# Sequence variants of a minibinder against a nucleotidyltransferase domain

The binder covered a patch of exposed phenylalanines on a helix, loop and strand of the target, bordered by acidic side chains. The target was a polymerase beta nucleotidyltransferase domain-containing protein from Xanthomonadaceae.

Target sequence: MDLEVIEAVLLKWARQEPIIAKIHLFGSRLRGDHRPDSDIDIAVELDLSAAPGVDFSDGFATFSRYSEHWEAELAQRLPIPVDLEFYHGPEETPILHAGLERSGKLIYEKFR

Starting 72-residue binder: MTPERRRFDRLRRRMEAAVAIIGPYGDGERFRRLFREYEDEPPSEANLENLEAAVLYLERQARKAERRAARQ

Computed backbone of the complex, before any changes:
Amino acid sequence: MDLEVIEAVLLKWARQEPIIAKIHLFGSRLRGDHRPDSDIDIAVELDLSAAPGVDFSDGFATFSRYSEHWEAELAQRLPIPVDLEFYHGPEETPILHAGLERSGKLIYEKFR
Amino acid sequence: MTPERRRFDRLRRRMEAAVAIIGPYGDGERFRRLFREYEDEPPSEANLENLEAAVLYLERQARKAERRAARQ
Repeated sequence: MDLEVIEAVLLKWARQEPIIAKIHLFGSRLRGDHRPDSDIDIAVELDLSAAPGVDFSDGFATFSRYSEHWEAELAQRLPIPVDLEFYHGPEETPILHAGLERSGKLIYEKFR
Repeated sequence: MTPERRRFDRLRRRMEAAVAIIGPYGDGERFRRLFREYEDEPPSEANLENLEAAVLYLERQARKAERRAARQ
């Protein structure tokens, strides 16, 4: 599947979700060294001000409540699985941050 | 020991087990810090629900790590 088609599906999905602030593509599909059956790796940043309720965990609880539903939705729109990971900046998610700096691509941003 | 403290301790043990599985490519210190932030005050029901949601996220990451290791 063409990367541009994948990005278009993800962008349409993200625009429908008020609590998503940013989406980054990363991993083997961005680098181009993926297997045909590799998951699509997506880092998600949240707009917690748009999320219902109170989150004392800096967003991990909120992400956890939505992530299974989001992956299931995307599985209906894409022929390969999307692997969603929570990104909350270099201090809270330093390993993902380093991966995004090496080979991440910002594909959606709710706030410019 | 109160039932809330007992539940908190069980959640901490689940978190530690998941961190051990994730190993060097996880952010286990972040989750240990999260649990430390609640340690000084008795956990409320809302705080326990938040902690459990965070632990479920971590346990999902541990299963992903196990699947990746099994493919290697």

On binder helix 2, Arg30 and Phe31 lay against target Phe60. On helix 3, Tyr57 met the target's phenylalanines, while Lys64 and Arg68 paired with its carboxylates.

All structures and outcomes were computed rather than measured, with each swap judged by how a model rated the predicted interface. Each mutant was built from, and compared with, the best binder so far, called the parent sequence.

## 1. Positions 30, 61 and 64

With asparagine in place of Arg30, Gln61 and Lys64, the mutant ranked far lower. No reliable pose emerged. Asparagine could not reproduce the salt bridges from Lys64 to target Glu71 and Asp83, a plausible cost, although no swap was isolated.

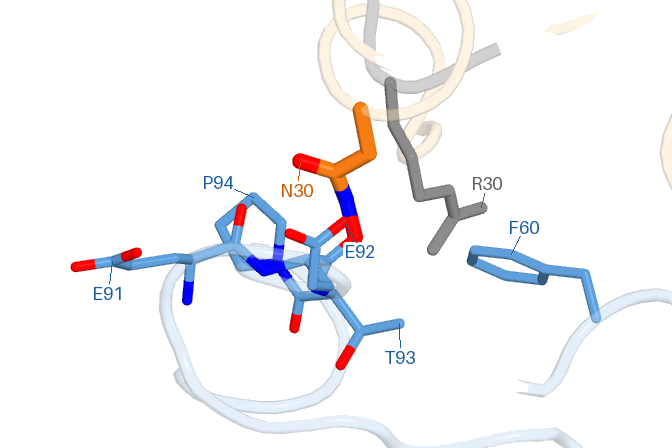
Asparagine (orange) in place of Arg30 (gray), with target residues including Phe60 and Glu92 in blue. Each close-up shows one of several predicted models, with close polar atoms joined by dashes; only those that persist from model to model count as bonds in the text.

## 2. Positions 27, 31 and 64

Tyrosine in place of Asp27 and Lys64, with valine in place of Phe31, gave a far poorer predicted binder. Its placement was uncertain. Losing the charge of Lys64, or the Phe31 ring that had rested on target Phe60, may have contributed.

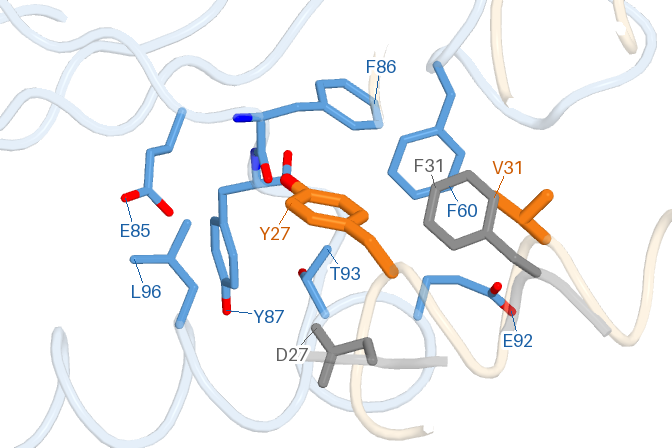
Tyrosine in place of Asp27 and valine in place of Phe31, overlaid on the parent pose near target Phe60 and Glu92.

## 3. Positions 27, 57 and 64

A mutant with tryptophan in place of Asp27, valine in place of Tyr57 and histidine in place of Lys64 greatly underperformed in silico. It could not be positioned reliably. Valine was perhaps too short to reach target Phe60, Phe63 and Phe86, and mostly neutral histidine forms salt bridges poorly.

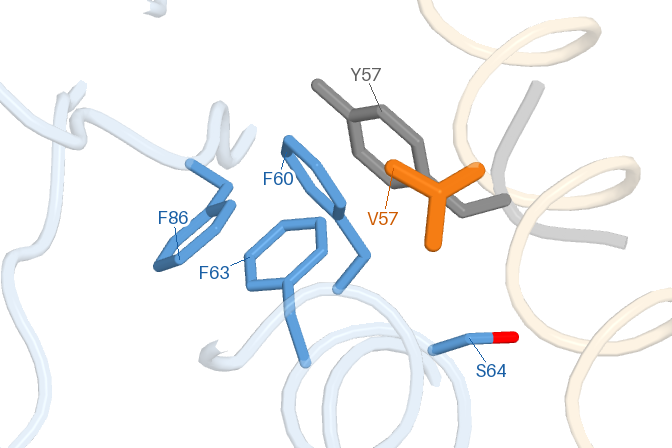
Valine in place of Tyr57, beside target Phe60, Phe63 and Phe86.

## 4. Positions 27, 54 and 57

Methionine in place of Asp27, tyrosine in place of Ala54 and histidine in place of Tyr57 reduced predicted binding. Polar histidine may have suited the target's phenylalanines poorly, but without a dependable pose the cause remained open.

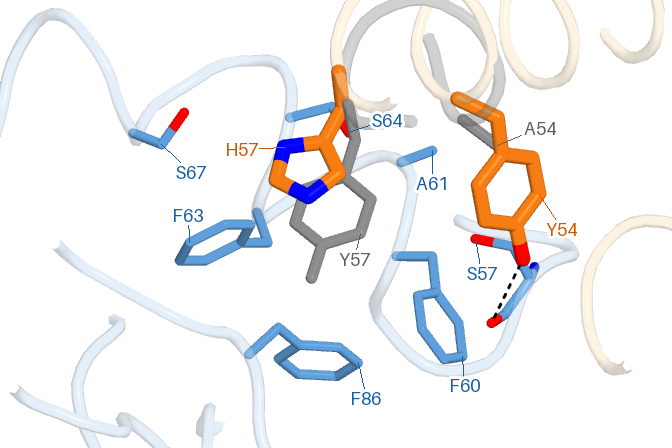
Histidine in place of Tyr57 and tyrosine in place of Ala54, near target Phe60, Ala61 and Phe63.

## 5. Position 47

With isoleucine in place of Asn47, the mutant was predicted to bind far more tightly. Asparagine on helix 3 had only grazed target Phe56, whereas isoleucine packed against it, probably burying more of the ring. Binder Asp27 also gained hydrogen bonds to the backbone of target Ile95 and Leu96. This mutant became the parent sequence.

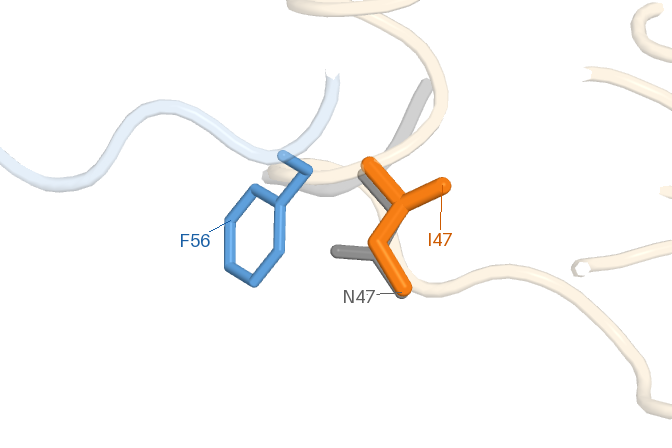
Isoleucine in place of Asn47, next to target Phe56.

## 6. Position 30

Leucine in place of Arg30 ranked lower. It kept contact with target Phe60 and Glu92 but gave up salt bridges to target Asp58 and Glu92, which apparently helped in this background. Binder Arg60 also lost its pairing with target Glu68.

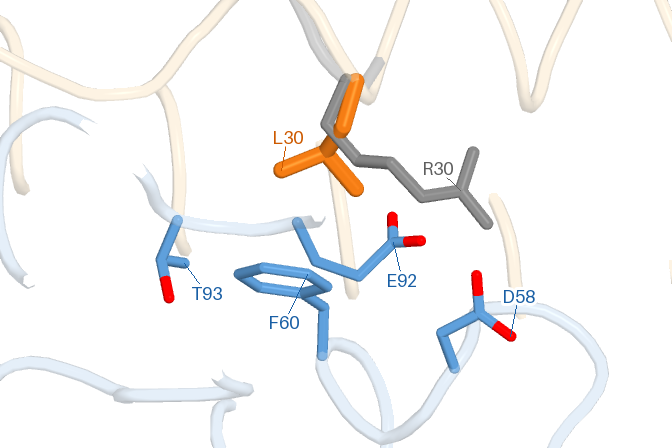
Leucine in place of Arg30, with target Asp58, Phe60 and Glu92.

## 7. Position 57

Leucine in place of Tyr57 left predicted binding essentially unchanged. It still lay against target Phe60, Phe63 and Ser64, but lost the packing and backbone hydrogen bond with target Phe86. Hydrophobic bulk therefore seemed more important than the hydroxyl. The parent sequence kept tyrosine.

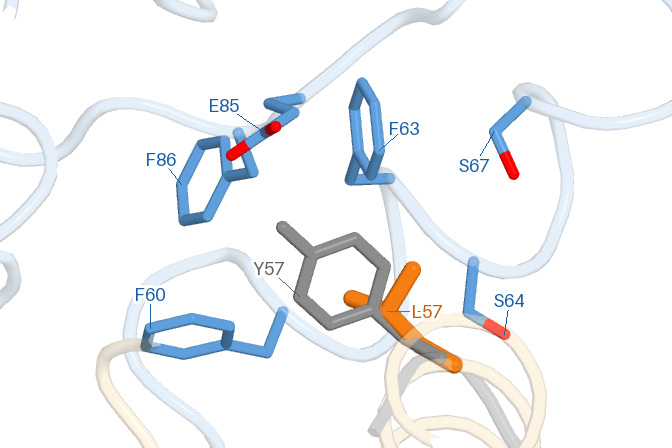
Leucine in place of Tyr57, among target Phe60, Phe63, Ser64 and Phe86.

## 8. Positions 26, 30 and 54

Aspartate in place of Gly26, leucine in place of Arg30 and isoleucine in place of Ala54 together ranked about level with the parent sequence. Asp26 only brushed target Ile95. Ile54 settled against target Phe60 and Ala61, possibly offsetting the lost Arg30 salt bridges. The mutant was not kept.

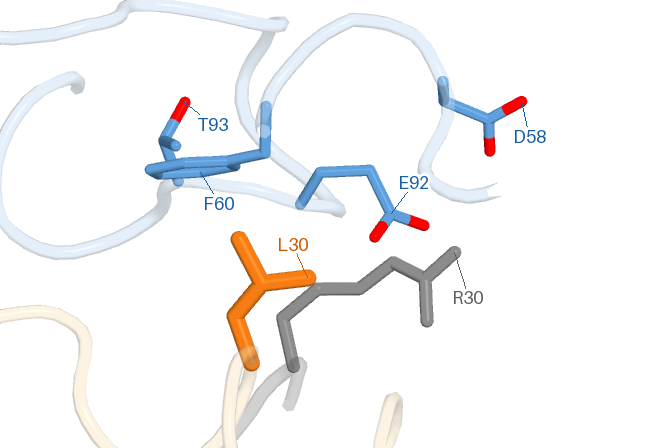
Leucine in place of Arg30, near target Asp58, Phe60 and Glu92.

## 9. Positions 46, 50 and 57

With leucine in place of Ala46 and isoleucine in place of both Asn50 and Tyr57, predicted binding was sharply reduced. The complex had no trustworthy pose. One possible cause was that isoleucine could not supply the side-chain hydrogen bond from Asn50 to the backbone of target Phe56.

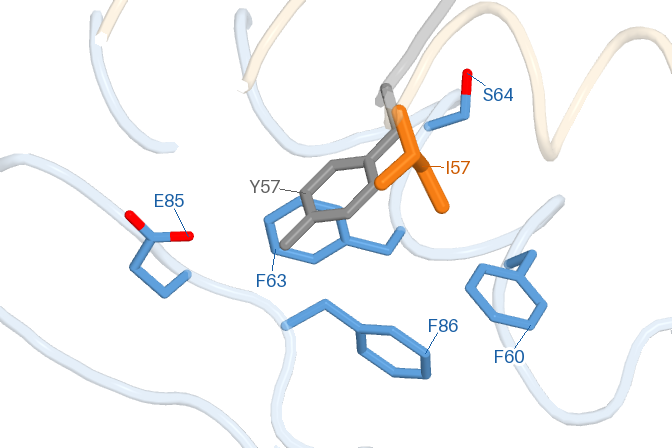
Isoleucine in place of Tyr57, with target Phe60, Phe63 and Phe86.

## 10. Positions 46, 50 and 56

Glutamate in place of Ala46, isoleucine in place of Asn50 and proline in place of Leu56 produced a much poorer predicted binder. Ile50 touched target Phe56 without bonding to its backbone. Glu46 and Pro56 scarcely met the target, though proline could have destabilized helix 3. These effects could not be separated.

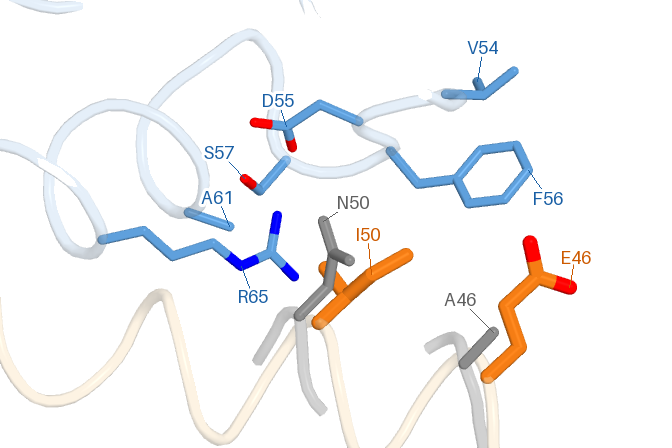
Isoleucine in place of Asn50 and glutamate in place of Ala46, around target Val54, Phe56 and Ala61.

## 11. Positions 30, 31 and 47

The mutant with leucine in place of Arg30 and Ile47, plus alanine in place of Phe31, strongly outperformed the parent sequence in silico. Leu30 traded salt bridges for packing against target Phe86 as well as Phe60. Ala31 hardly reached target Phe60, and Leu47 stayed on target Phe56.

Since Leu30 alone had ranked lower, removing the neighboring ring may have let it fit differently, although Leu47 could also have contributed. All three swaps entered the parent sequence.

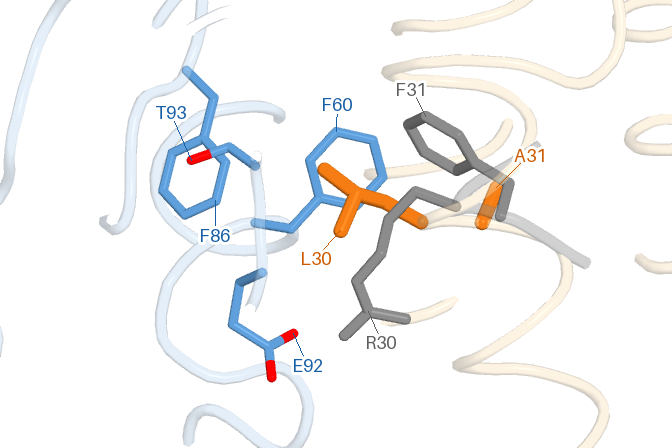
Leucine in place of Arg30 and alanine in place of Phe31, with the old binder overlaid on the new pose near target Phe60 and Phe86.

## 12. Position 61

Lysine in place of Gln61 made no appreciable difference to the ranking. Glutamine had skimmed target Asp83, while lysine formed a salt bridge with target Glu85. Binder Asp27 also came near that glutamate, so repulsion may have cancelled any benefit. Gln61 stayed.

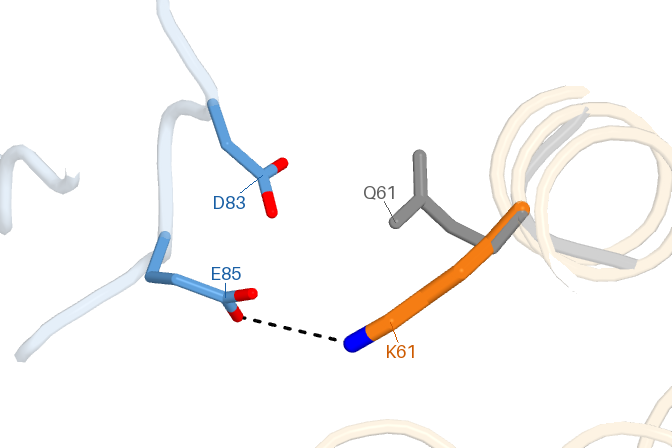
Lysine in place of Gln61, beside target Asp83 and Glu85.

## 13. Positions 24, 50 and 54

Carrying isoleucine in place of Pro24, glutamine in place of Asn50 and glutamate in place of Ala54, the mutant was predicted to bind more weakly. Gln50 preserved the hydrogen bonds to the backbone of target Val54 and Phe56. Glu54 added others to target Ser57 and Ala61, but put a charge against target Phe60. That charge, or losing the loop proline, may have outweighed them.

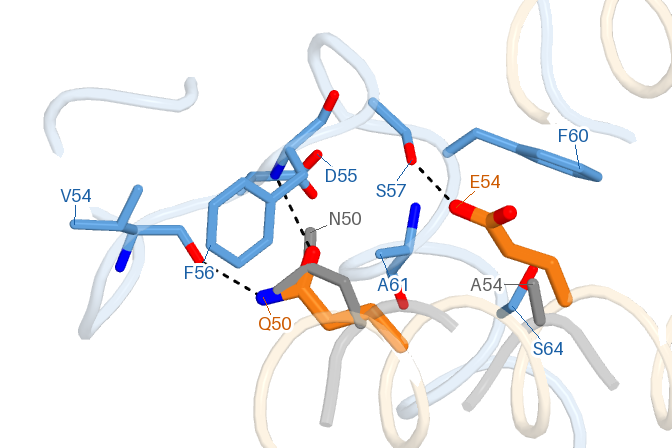
Glutamine in place of Asn50 and glutamate in place of Ala54, with target Phe56, Ser57 and Phe60.

## 14. Position 46

Tyrosine in place of Ala46 underperformed in silico. Alanine had rested on target Phe56, whereas tyrosine reached target Pro52, Gly53, Val54 and Arg65. Binder Leu34 lost its contacts with target Phe56 and Ser57, suggesting that the ring disturbed existing packing.

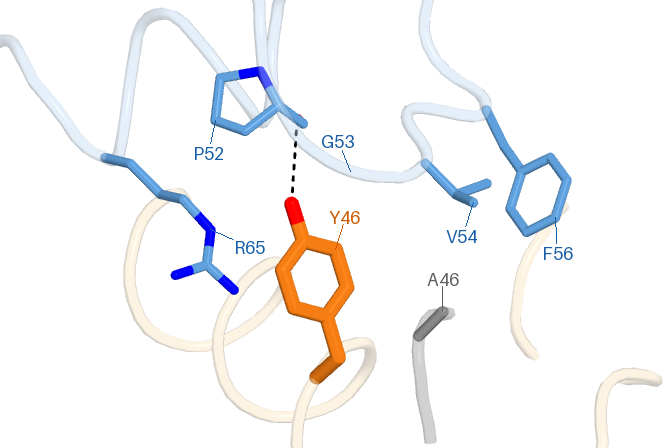
Tyrosine in place of Ala46, near target Pro52, Phe56 and Arg65.

## 15. Position 38

With histidine in place of Tyr38, predicted binding was about the same. Histidine still lay on target Phe56 but lacked tyrosine's hydrogen bond to its backbone, which thus appeared dispensable. The swap was not retained.

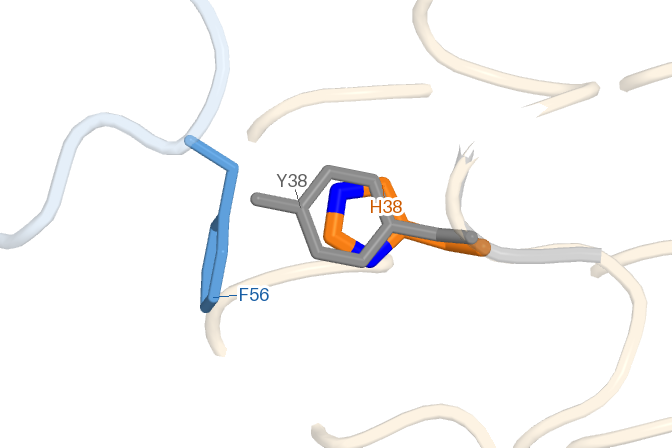
Histidine in place of Tyr38, beside target Phe56.

## 16. Positions 31, 33 and 60

Tyrosine in place of Ala31, asparagine in place of Arg33 and alanine in place of Arg60 ranked far lower. Salt bridges disappeared from Arg33 to target Glu92 and from Arg60 to target Glu68 and Glu71, a likely cost. Tyr31 scarcely contacted target Phe60 and may have crowded binder Leu30, which left target Phe86.

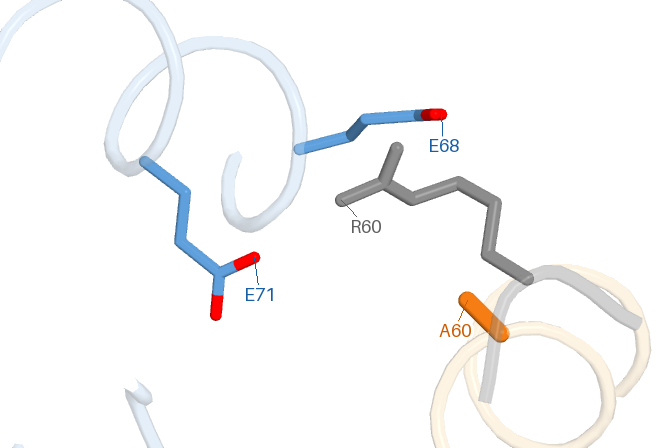
Alanine in place of Arg60, with target Glu68 and Glu71.

## 17. Position 60

Lysine in place of Arg60 greatly reduced predicted binding. Despite the conserved charge, it paired with target Glu71 and Asp83 instead of Glu68 and Glu71. The pose shifted, and binder Leu34, Ala46 and Leu47 all left target Phe56. Arginine's broader guanidinium group may have held the binder in register.

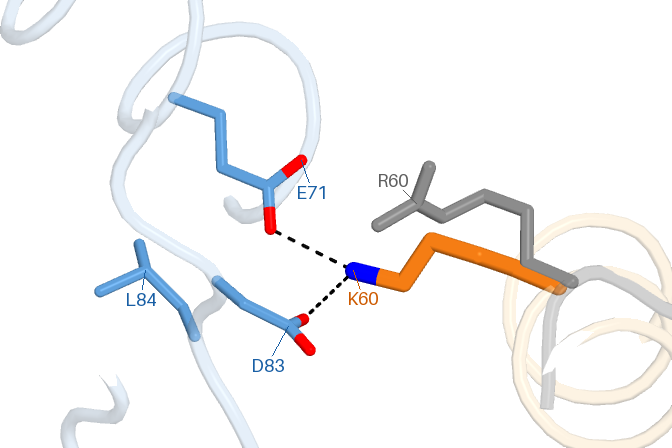
Lysine in place of Arg60, with the old binder overlaid on the new pose near target Glu71 and Asp83.

## What the predictions favored

Mutant 11 was the best overall and a far better predicted binder than the start, from which it differed by Leu30, Ala31 and Leu47.

Final sequence: MTPERRRFDRLRRRMEAAVAIIGPYGDGELARRLFREYEDEPPSEALLENLEAAVLYLERQARKAERRAARQ

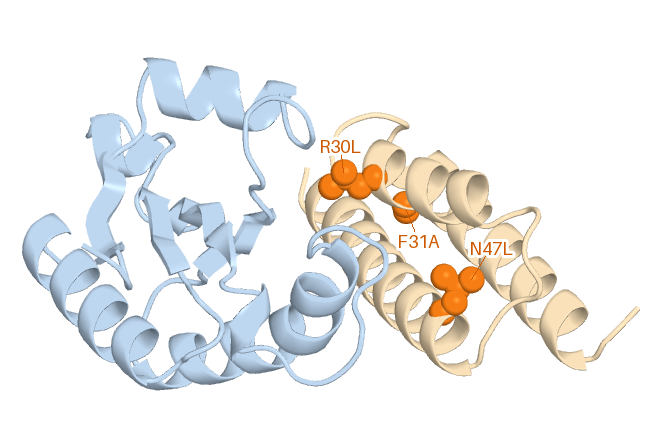
The final complex, with the target pale blue, the binder pale orange and side chains differing from the start as orange spheres.

The predictions favored hydrophobic cover for the target's phenylalanines. Target Phe56 suited isoleucine or leucine at binder position 47 and either ring tested at 38. The patch around target Phe60 accepted tyrosine or leucine at 57, and binder Leu30 ranked best when accompanied by Ala31 and Leu47.

Around that core, the favored designs had an amide at binder position 50 to bond with the target's loop backbone. They faced the acidic rim with Arg33, Arg60, Lys64 and Arg68, although only Arg60 was tested alone.

The predictions argued against lysine at 60 and tyrosine at 46. Less certainly, because the swaps came in groups, they disfavored isoleucine at 50, proline within helix 3 and removal of Lys64.